The target is ribonuclease Z from a Flavobacteriales bacterium, possibly a single domain of it.

Target sequence: MKIEHSENFVIVKKDTNQLENFIISLETKINNQLRDKNMIIDLLDFSELTSDLLKLFLKLIVICQKSNNSFVIVNNHINLNEVSDEMMVVPTIQEAKDIVEMEIIERELGM

Starting nanobody, numbered sequentially along the chain: DVQLQASGGGSVQAGGSLRLSCVASQNNIEFFIAGWYRQVPGSQRERVALIYKTRTLYAGSVEGRFTISRDNAKNSIYLQMNNLKPEDSAVYYCRASNNEEYWGQGTQVTVSS

In silico complex, binder last:
Amino acid sequence: MKIEHSENFVIVKKDTNQLENFIISLETKINNQLRDKNMIIDLLDFSELTSDLLKLFLKLIVICQKSNNSFVIVNNHINLNEVSDEMMVVPTIQEAKDIVEMEIIERELGM
Amino acid sequence: DVQLQASGGGSVQAGGSLRLSCVASQNNIEFFIAGWYRQVPGSQRERVALIYKTRTLYAGSVEGRFTISRDNAKNSIYLQMNNLKPEDSAVYYCRASNNEEYWGQGTQVTVSS
């Protein structure tokens, strides 16, 4: 996986052929090096993403929600009508950045 | 090919209101994310408001004054702008996405003191 750090978030790109191995590695990093980070998960190179495969991210989403952090997935191949309401999936990295930056503002105002 | 048409801009005095509309060219299209952005010449385009499914998000500078909404039956995204300030003067662009991203051409908003 490739990790890009920014002030308000990290972008984690899947560059392996195995989604399960990516998720295991990502969970390890979220519990350690990337603890308390707002997360953008770049799956643009994963054209076979399905709603069932998205469910594999649910544990990680809960971890980020408990720490009051954003978790946004980027993919432009999935049918967005099949994405559950617990998940945020957007077609571009820029939309993911926009959501994260605006969620930070919302959290600051709601405190 | 989907195209977005933004409208509803104009000139208004400070404290006034405007309602922007953004209409998609294709009927029965559903967008899961839509938004309004604005740009002053020489500056980067800034985020104003987003709607993702039913969730709305706002820039701090417009919170409490602007309301984003959409009507999927009319293929439309709206921005209600109340209590307008001179700092709100910009070209406003709509954006909408499903599996692809689409931008409107923009509509000018000018707020005078």

All structures and binding effects described here were computed, and none was measured.

## Design 1: positions 99 and 101

With Asn99Gly + Glu101Asp in the binder's CDR3, computed binding went down sharply. Asn99 had brushed the target's Asn76, His77 and Ile78, whereas glycine only grazed Pro91 and Thr92. Binder Glu101 had made no steady contact, but its replacement sat near the like-charged target Glu95. Repulsion or a looser loop may have been responsible, and the starting nanobody remained the working design.

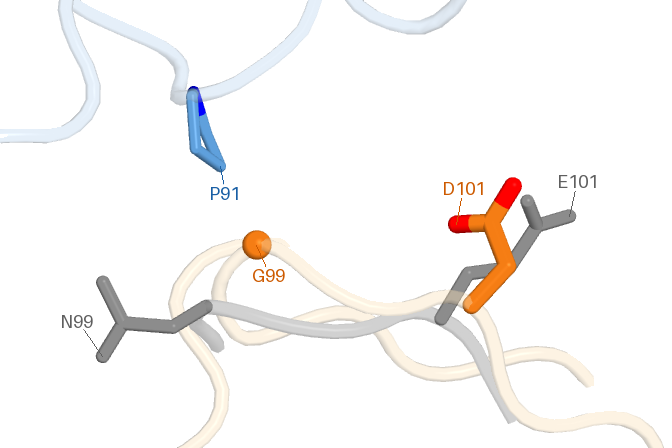
Asn99Gly + Glu101Asp near target Pro91, with the old binder laid onto the new pose; old side chains are gray, new ones orange and target residues blue. These views use one predicted model apiece and draw its polar contacts as dashes; the text follows the consensus of the predictions, so the two can differ.

## Design 2: position 52

Tyr52Leu, in CDR2, lowered computed binding. The tyrosine had lain against the target's Met88, Val89 and Val90 and hydrogen-bonded to the Val89 backbone. Leucine reached Met88 and Ile99 but lost the valines and the hydrogen bond. Hydrophobicity alone was apparently not enough for this strand.

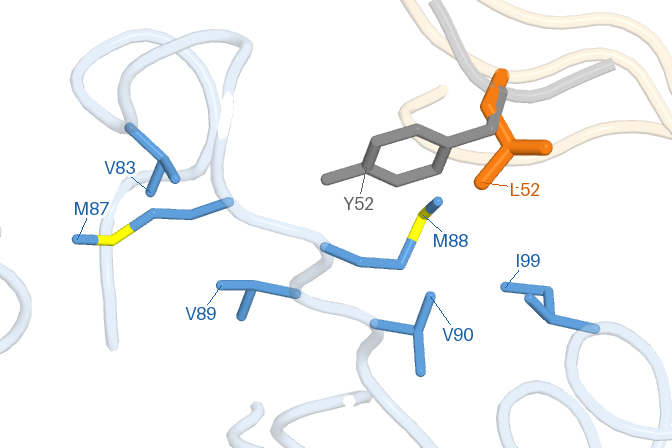
Tyr52Leu with target Met88, Val89, Val90 and Ile99.

## Design 3: positions 32 and 50

Phe32Val + Leu50Glu brought a large drop in computed binding. In CDR1, valine still met target Leu80, as phenylalanine had. In CDR2, Leu50 had nestled against the target's Asp98, Ile99 and Met102, while glutamate gave up that packing and lay near target Glu95. An acid on a greasy patch flanked by other acids was the likelier problem, though the swaps were not separated.

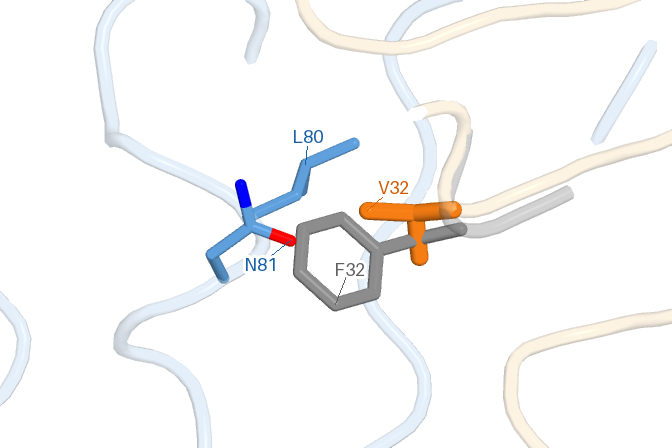
Phe32Val beside target Leu80 and Asn81.

## Design 4: positions 30 and 57

Computed binding fell steeply with Glu30Phe + Leu57Asn, and the binder could not be placed reliably. Its Glu30, in CDR1, had only skimmed target Asn81, but Leu57, in CDR2, had covered Ile99, Met102 and Glu103 on a target helix. Polar asparagine would be a poor partner for isoleucine and methionine, although the added phenylalanine may also have mattered.

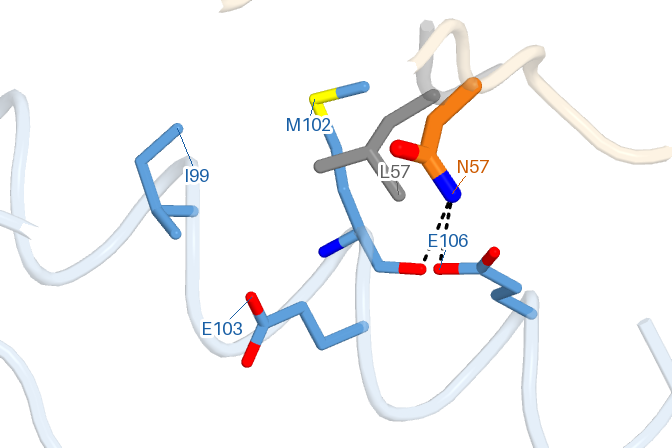
Leu57Asn with target Ile99, Met102, Glu103 and Glu106.

## Design 5: positions 28 and 99

For Asn28Leu + Asn99Ser, computed binding went down. Position 28, in CDR1, had no lasting target contact either way. Serine at 99 lightly touched the target's Asn76 and Pro91, losing asparagine's reach to His77 and Ile78. Elsewhere, binder Phe32 left target Leu80 while binder Phe31 met target Asn81. These mixed shifts did not single out a cause.

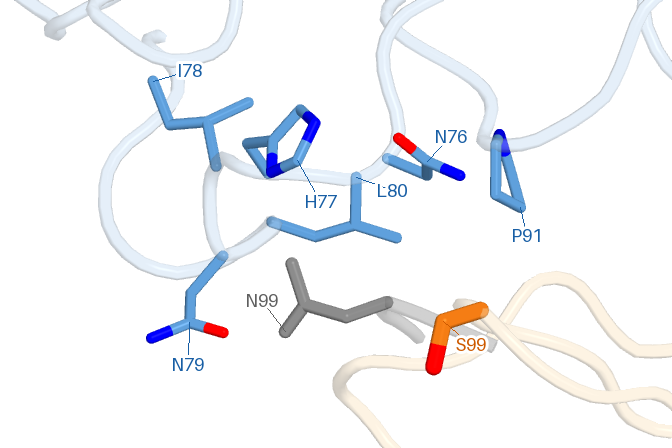
Asn99Ser near target Asn76, His77, Ile78 and Pro91.

## Design 6: positions 50 and 58

The CDR2 pair Leu50Thr + Tyr58Ser sent computed binding far down and left no dependable pose. Threonine, shorter and more polar, probably could not reproduce leucine's fit against the target's Asp98, Ile99 and Met102. Tyr58 had made only glancing contact with target Met102 and Ile105, but its ring may have supported the binder's own structure.

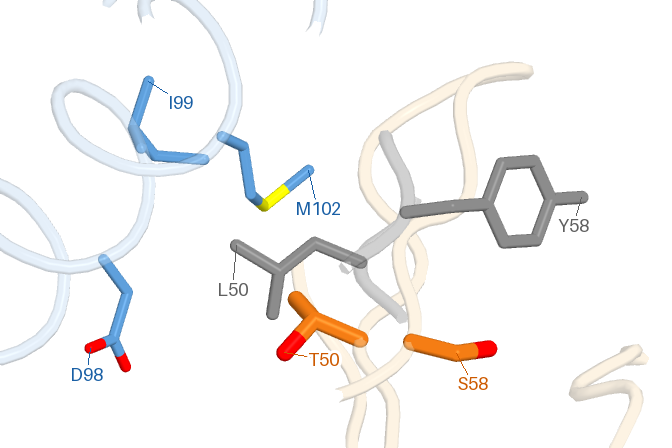
Leu50Thr + Tyr58Ser with target Asp98, Ile99 and Met102.

## Design 7: positions 55 and 97

Arg55Glu + Ser97Thr cut computed binding heavily. The model no longer settled on a position for the binder. Arg55, in CDR2, had formed salt bridges with the target's Glu103 and Glu106, so reversing its charge would be expected to turn attraction into repulsion. Ser97, in CDR3, had rested on target Pro91 and hydrogen-bonded to Glu95, where threonine's extra methyl may have caused crowding.

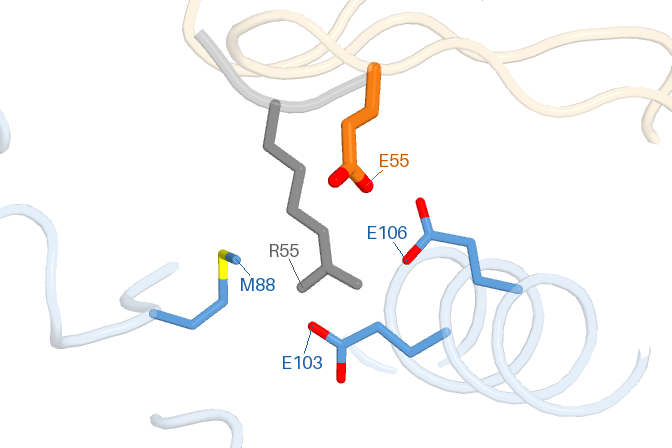
Arg55Glu with target Met88, Glu103 and Glu106.

## Design 8: positions 52 and 57

Computed binding went down a long way with Tyr52Val + Leu57Arg, and the pose became uncertain. Valine was probably too short to span the target's Met88 to Val90 strand. Arginine might seem to suit target Glu103, but it replaced a leucine that also covered Ile99 and Met102, where burying a charge would be costly. Either swap could have done the damage.

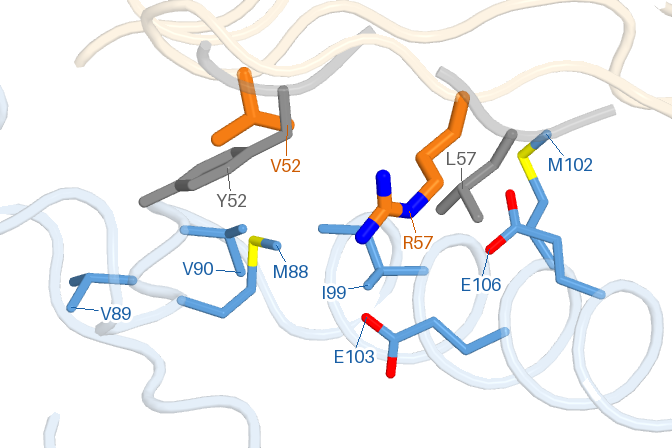
Tyr52Val + Leu57Arg with target Met88, Val89, Val90, Ile99, Met102 and Glu103.

## Design 9: position 58

Tyr58Phe raised computed binding, and this variant became the working design. Both rings only grazed the target's Met102 and Ile105, so the contacts did not explain the gain. The swap removed just a hydroxyl, which may have been unhelpful beside these nonpolar side chains.

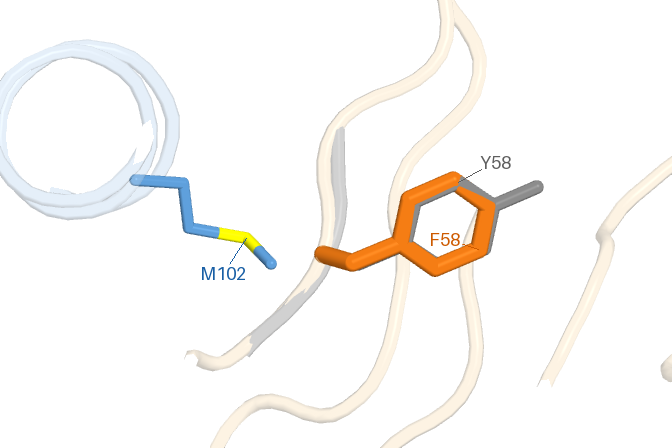
Tyr58Phe beside target Met102.

## Design 10: positions 52 and 59

Adding Tyr52Phe + Ala59Phe drove computed binding down sharply, with no trustworthy pose. Unlike Tyr58, binder Tyr52 had a hydrogen bond at stake, to the target's Val89 backbone, and removing its hydroxyl may have broken it. Ala59, also in CDR2, had sat lightly against target Met102 and Ile105, where a bulky ring might not have fitted.

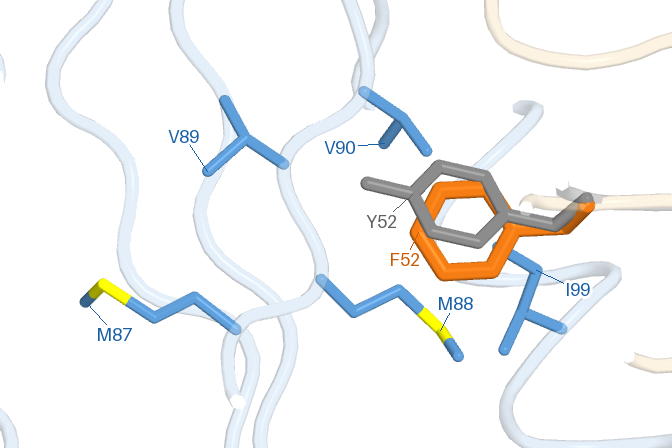
Tyr52Phe, with the variant laid onto the earlier design's pose, near target Met88, Val89 and Val90.

## Design 11: position 50

Leu50Pro alone produced a large fall in computed binding, and no convincing complex emerged. Proline lacks leucine's reach toward the target's Asp98, Ile99 and Met102. It also restricts the backbone and has no amide hydrogen, so it may have distorted the base of CDR2.

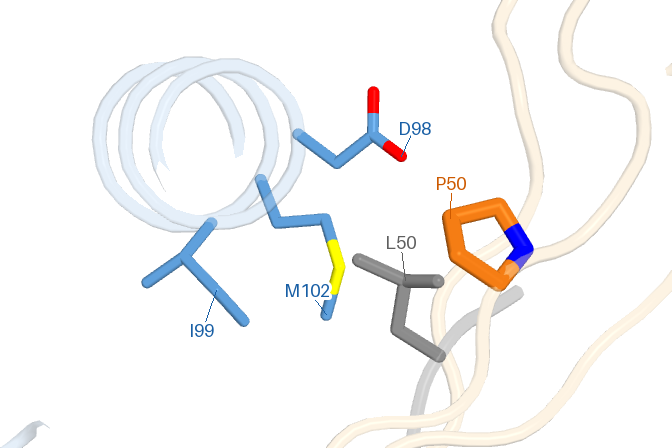
Leu50Pro with target Asp98, Ile99 and Met102.

## Design 12: positions 33 and 55

Under Ile33Val + Arg55Lys, computed binding declined. In CDR1, the shorter valine kept target Glu95 but exchanged Ile99 for Val90. Lysine held the salt bridge to target Glu103 and lost the one to Glu106, suggesting that arginine's broad charged group spanned those acids better. Binder Arg95 also switched its salt bridge from target Asp98 to Glu95. Any of these shifts could have contributed.

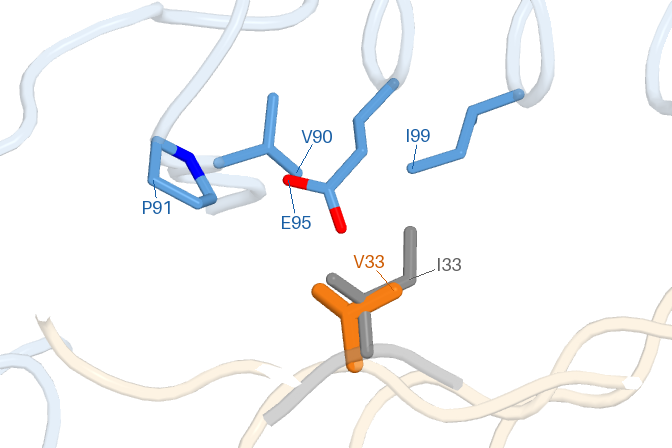
Ile33Val among target Val90, Pro91, Glu95 and Ile99.

## Design 13: position 33

Ile33Leu left computed binding essentially unchanged. Leucine leaned on the target's Glu95 and Ile99 just as isoleucine had, suggesting that either branching pattern suited the site at this size. The working design kept Ile33.

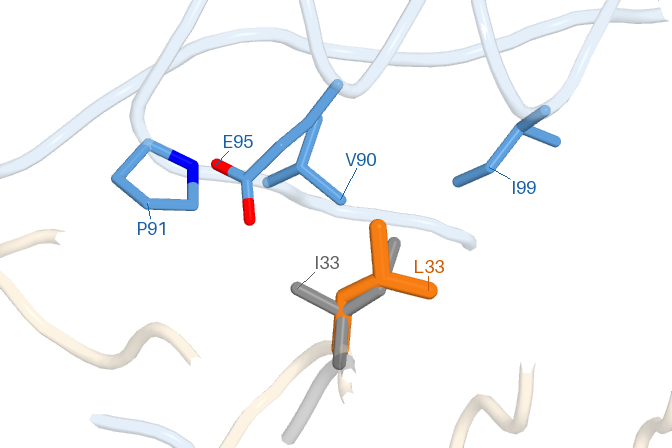
Ile33Leu with target Val90, Pro91, Glu95 and Ile99.

## Design 14: positions 33 and 98

With Ile33Leu + Asn98Ser, computed binding went up, and both swaps joined Phe58 in the working design. Leu33 again met the target's Glu95 and Ile99. In CDR3, serine brushed target Pro91 as asparagine had, while binder Phe32 gained contact with target Val89. Since Ile33Leu alone had been neutral, the gain pointed to Ser98, by itself or together with leucine. A smaller side chain may have let neighbouring loops settle closer.

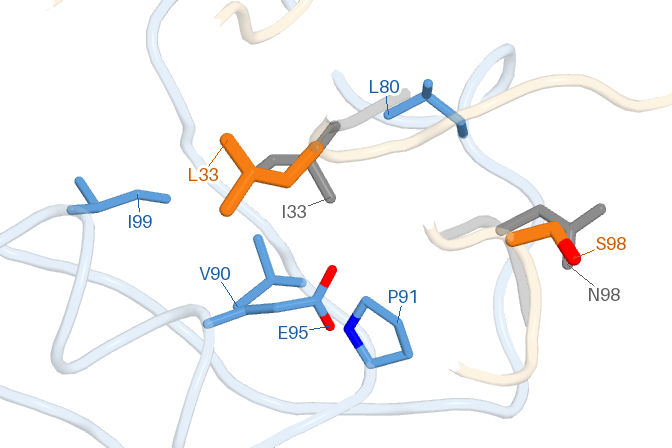
Ile33Leu + Asn98Ser near target Leu80, Pro91, Glu95 and Ile99.

## Design 15: position 99

Computed binding went down when Asn99Gly was made on its own. Asparagine had lightly touched the target's Asn76 and Pro91, and glycine kept only Pro91. Along with the earlier glycine and serine variants, this suggested that the position needed a side chain long enough to reach toward the target's Asn76 loop.

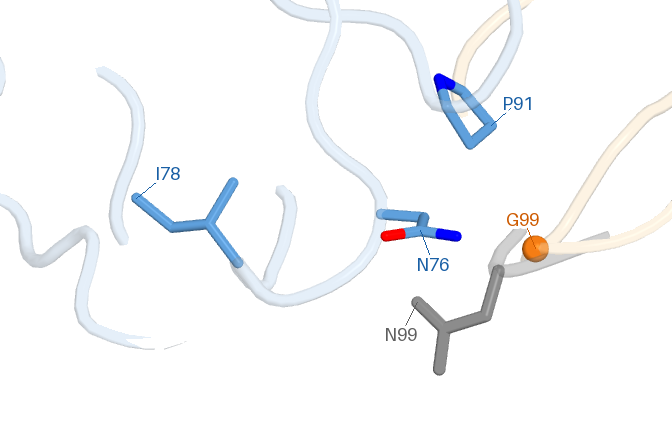
Asn99Gly near target Asn76, Ile78 and Pro91.

## Design 16: positions 50 and 52

Leu50Ile + Tyr52Phe, though chemically conservative, pulled computed binding far down and left the binder without a reliable placement. Leu50 had pressed on the target's Asp98 and Met102, and isoleucine's branch nearer the backbone may have spoiled that fit. Tyr52 had covered target Leu80 and Met88 to Val90, with its hydrogen bond to Val89. Phe52 had now appeared in two steep losses, but never alone.

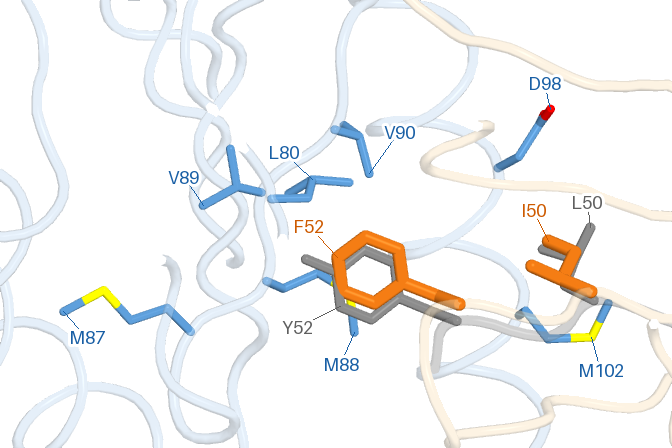
Leu50Ile + Tyr52Phe with target Leu80, Met88, Val89, Val90, Asp98 and Met102.

## Design 17: positions 56 and 95

Thr56Ile + Arg95His increased computed binding, and both swaps entered the working design. In CDR2, position 56 only skimmed target Glu106 before and after. In CDR3, arginine's salt bridge to target Asp98 gave way to a histidine that lay against target Glu95 and hydrogen-bonded to it. Binder Asn99 also settled onto target Asn76, although binder Phe32 lost target Val89 and Pro91. The compact ring may have seated CDR3 better, but neither swap was tested separately.

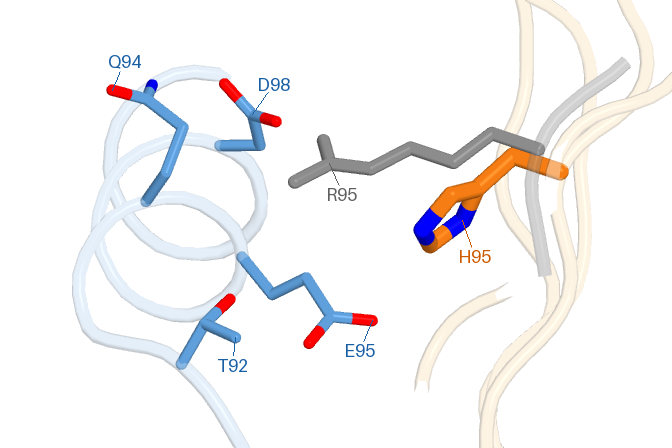
Arg95His with target Thr92, Gln94, Glu95 and Asp98.

## What the predictions favor

The best design carried Ile33Leu + Thr56Ile + Tyr58Phe + Asn98Ser + Arg95His. Its computed binding was far above that of the starting nanobody, and its interface was predicted with confidence.

Final sequence: DVQLQASGGGSVQAGGSLRLSCVASQNNIEFFLAGWYRQVPGSQRERVALIYKTRILFAGSVEGRFTISRDNAKNSIYLQMNNLKPEDSAVYYCHASSNEEYWGQGTQVTVSS

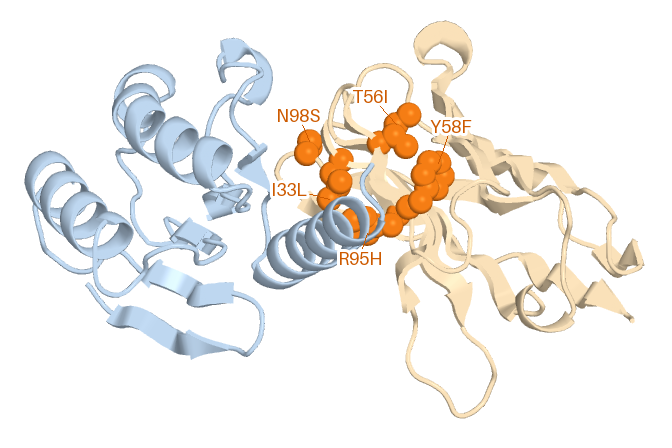
The final complex, with the target pale blue, the binder pale orange and side chains that differ from the start as orange spheres.

The predictions favored nonpolar cover for the target's Ile99 and Met102, supplied by binder Leu50 and Leu57, with leucine or isoleucine at 33. The target's Met88 to Val90 strand was best served by Tyr52, which combined broad packing with a backbone hydrogen bond. Binder Phe32 covered target Leu80.

The surrounding acids were matched by positive charges and hydrogen-bond donors. Binder Arg55 paired with target Glu103 and Glu106, and Lys53 with target Asp85. Framework residues Arg47 and Tyr37 engaged target Asp98, while binder His95 and Ser97 bonded to target Glu95. Binder Asn99 finished hydrogen-bonded to the backbone of target Asn76 and Ile78. The contacts of Lys53, Arg47 and Tyr37 were never tested by a swap.

Gains came with changes at lightly contacting positions (Phe58, Ser98 and Ile56) and with His95, though only Phe58 was tested alone. The predictions argued against replacing Leu50, Tyr52, Arg55 or Leu57, even conservatively where that was tried, with the caveat that most such swaps came in pairs. They also disfavored shortening Asn99, putting polar or charged side chains over the hydrophobic patch, and bringing new acids toward the target's glutamates.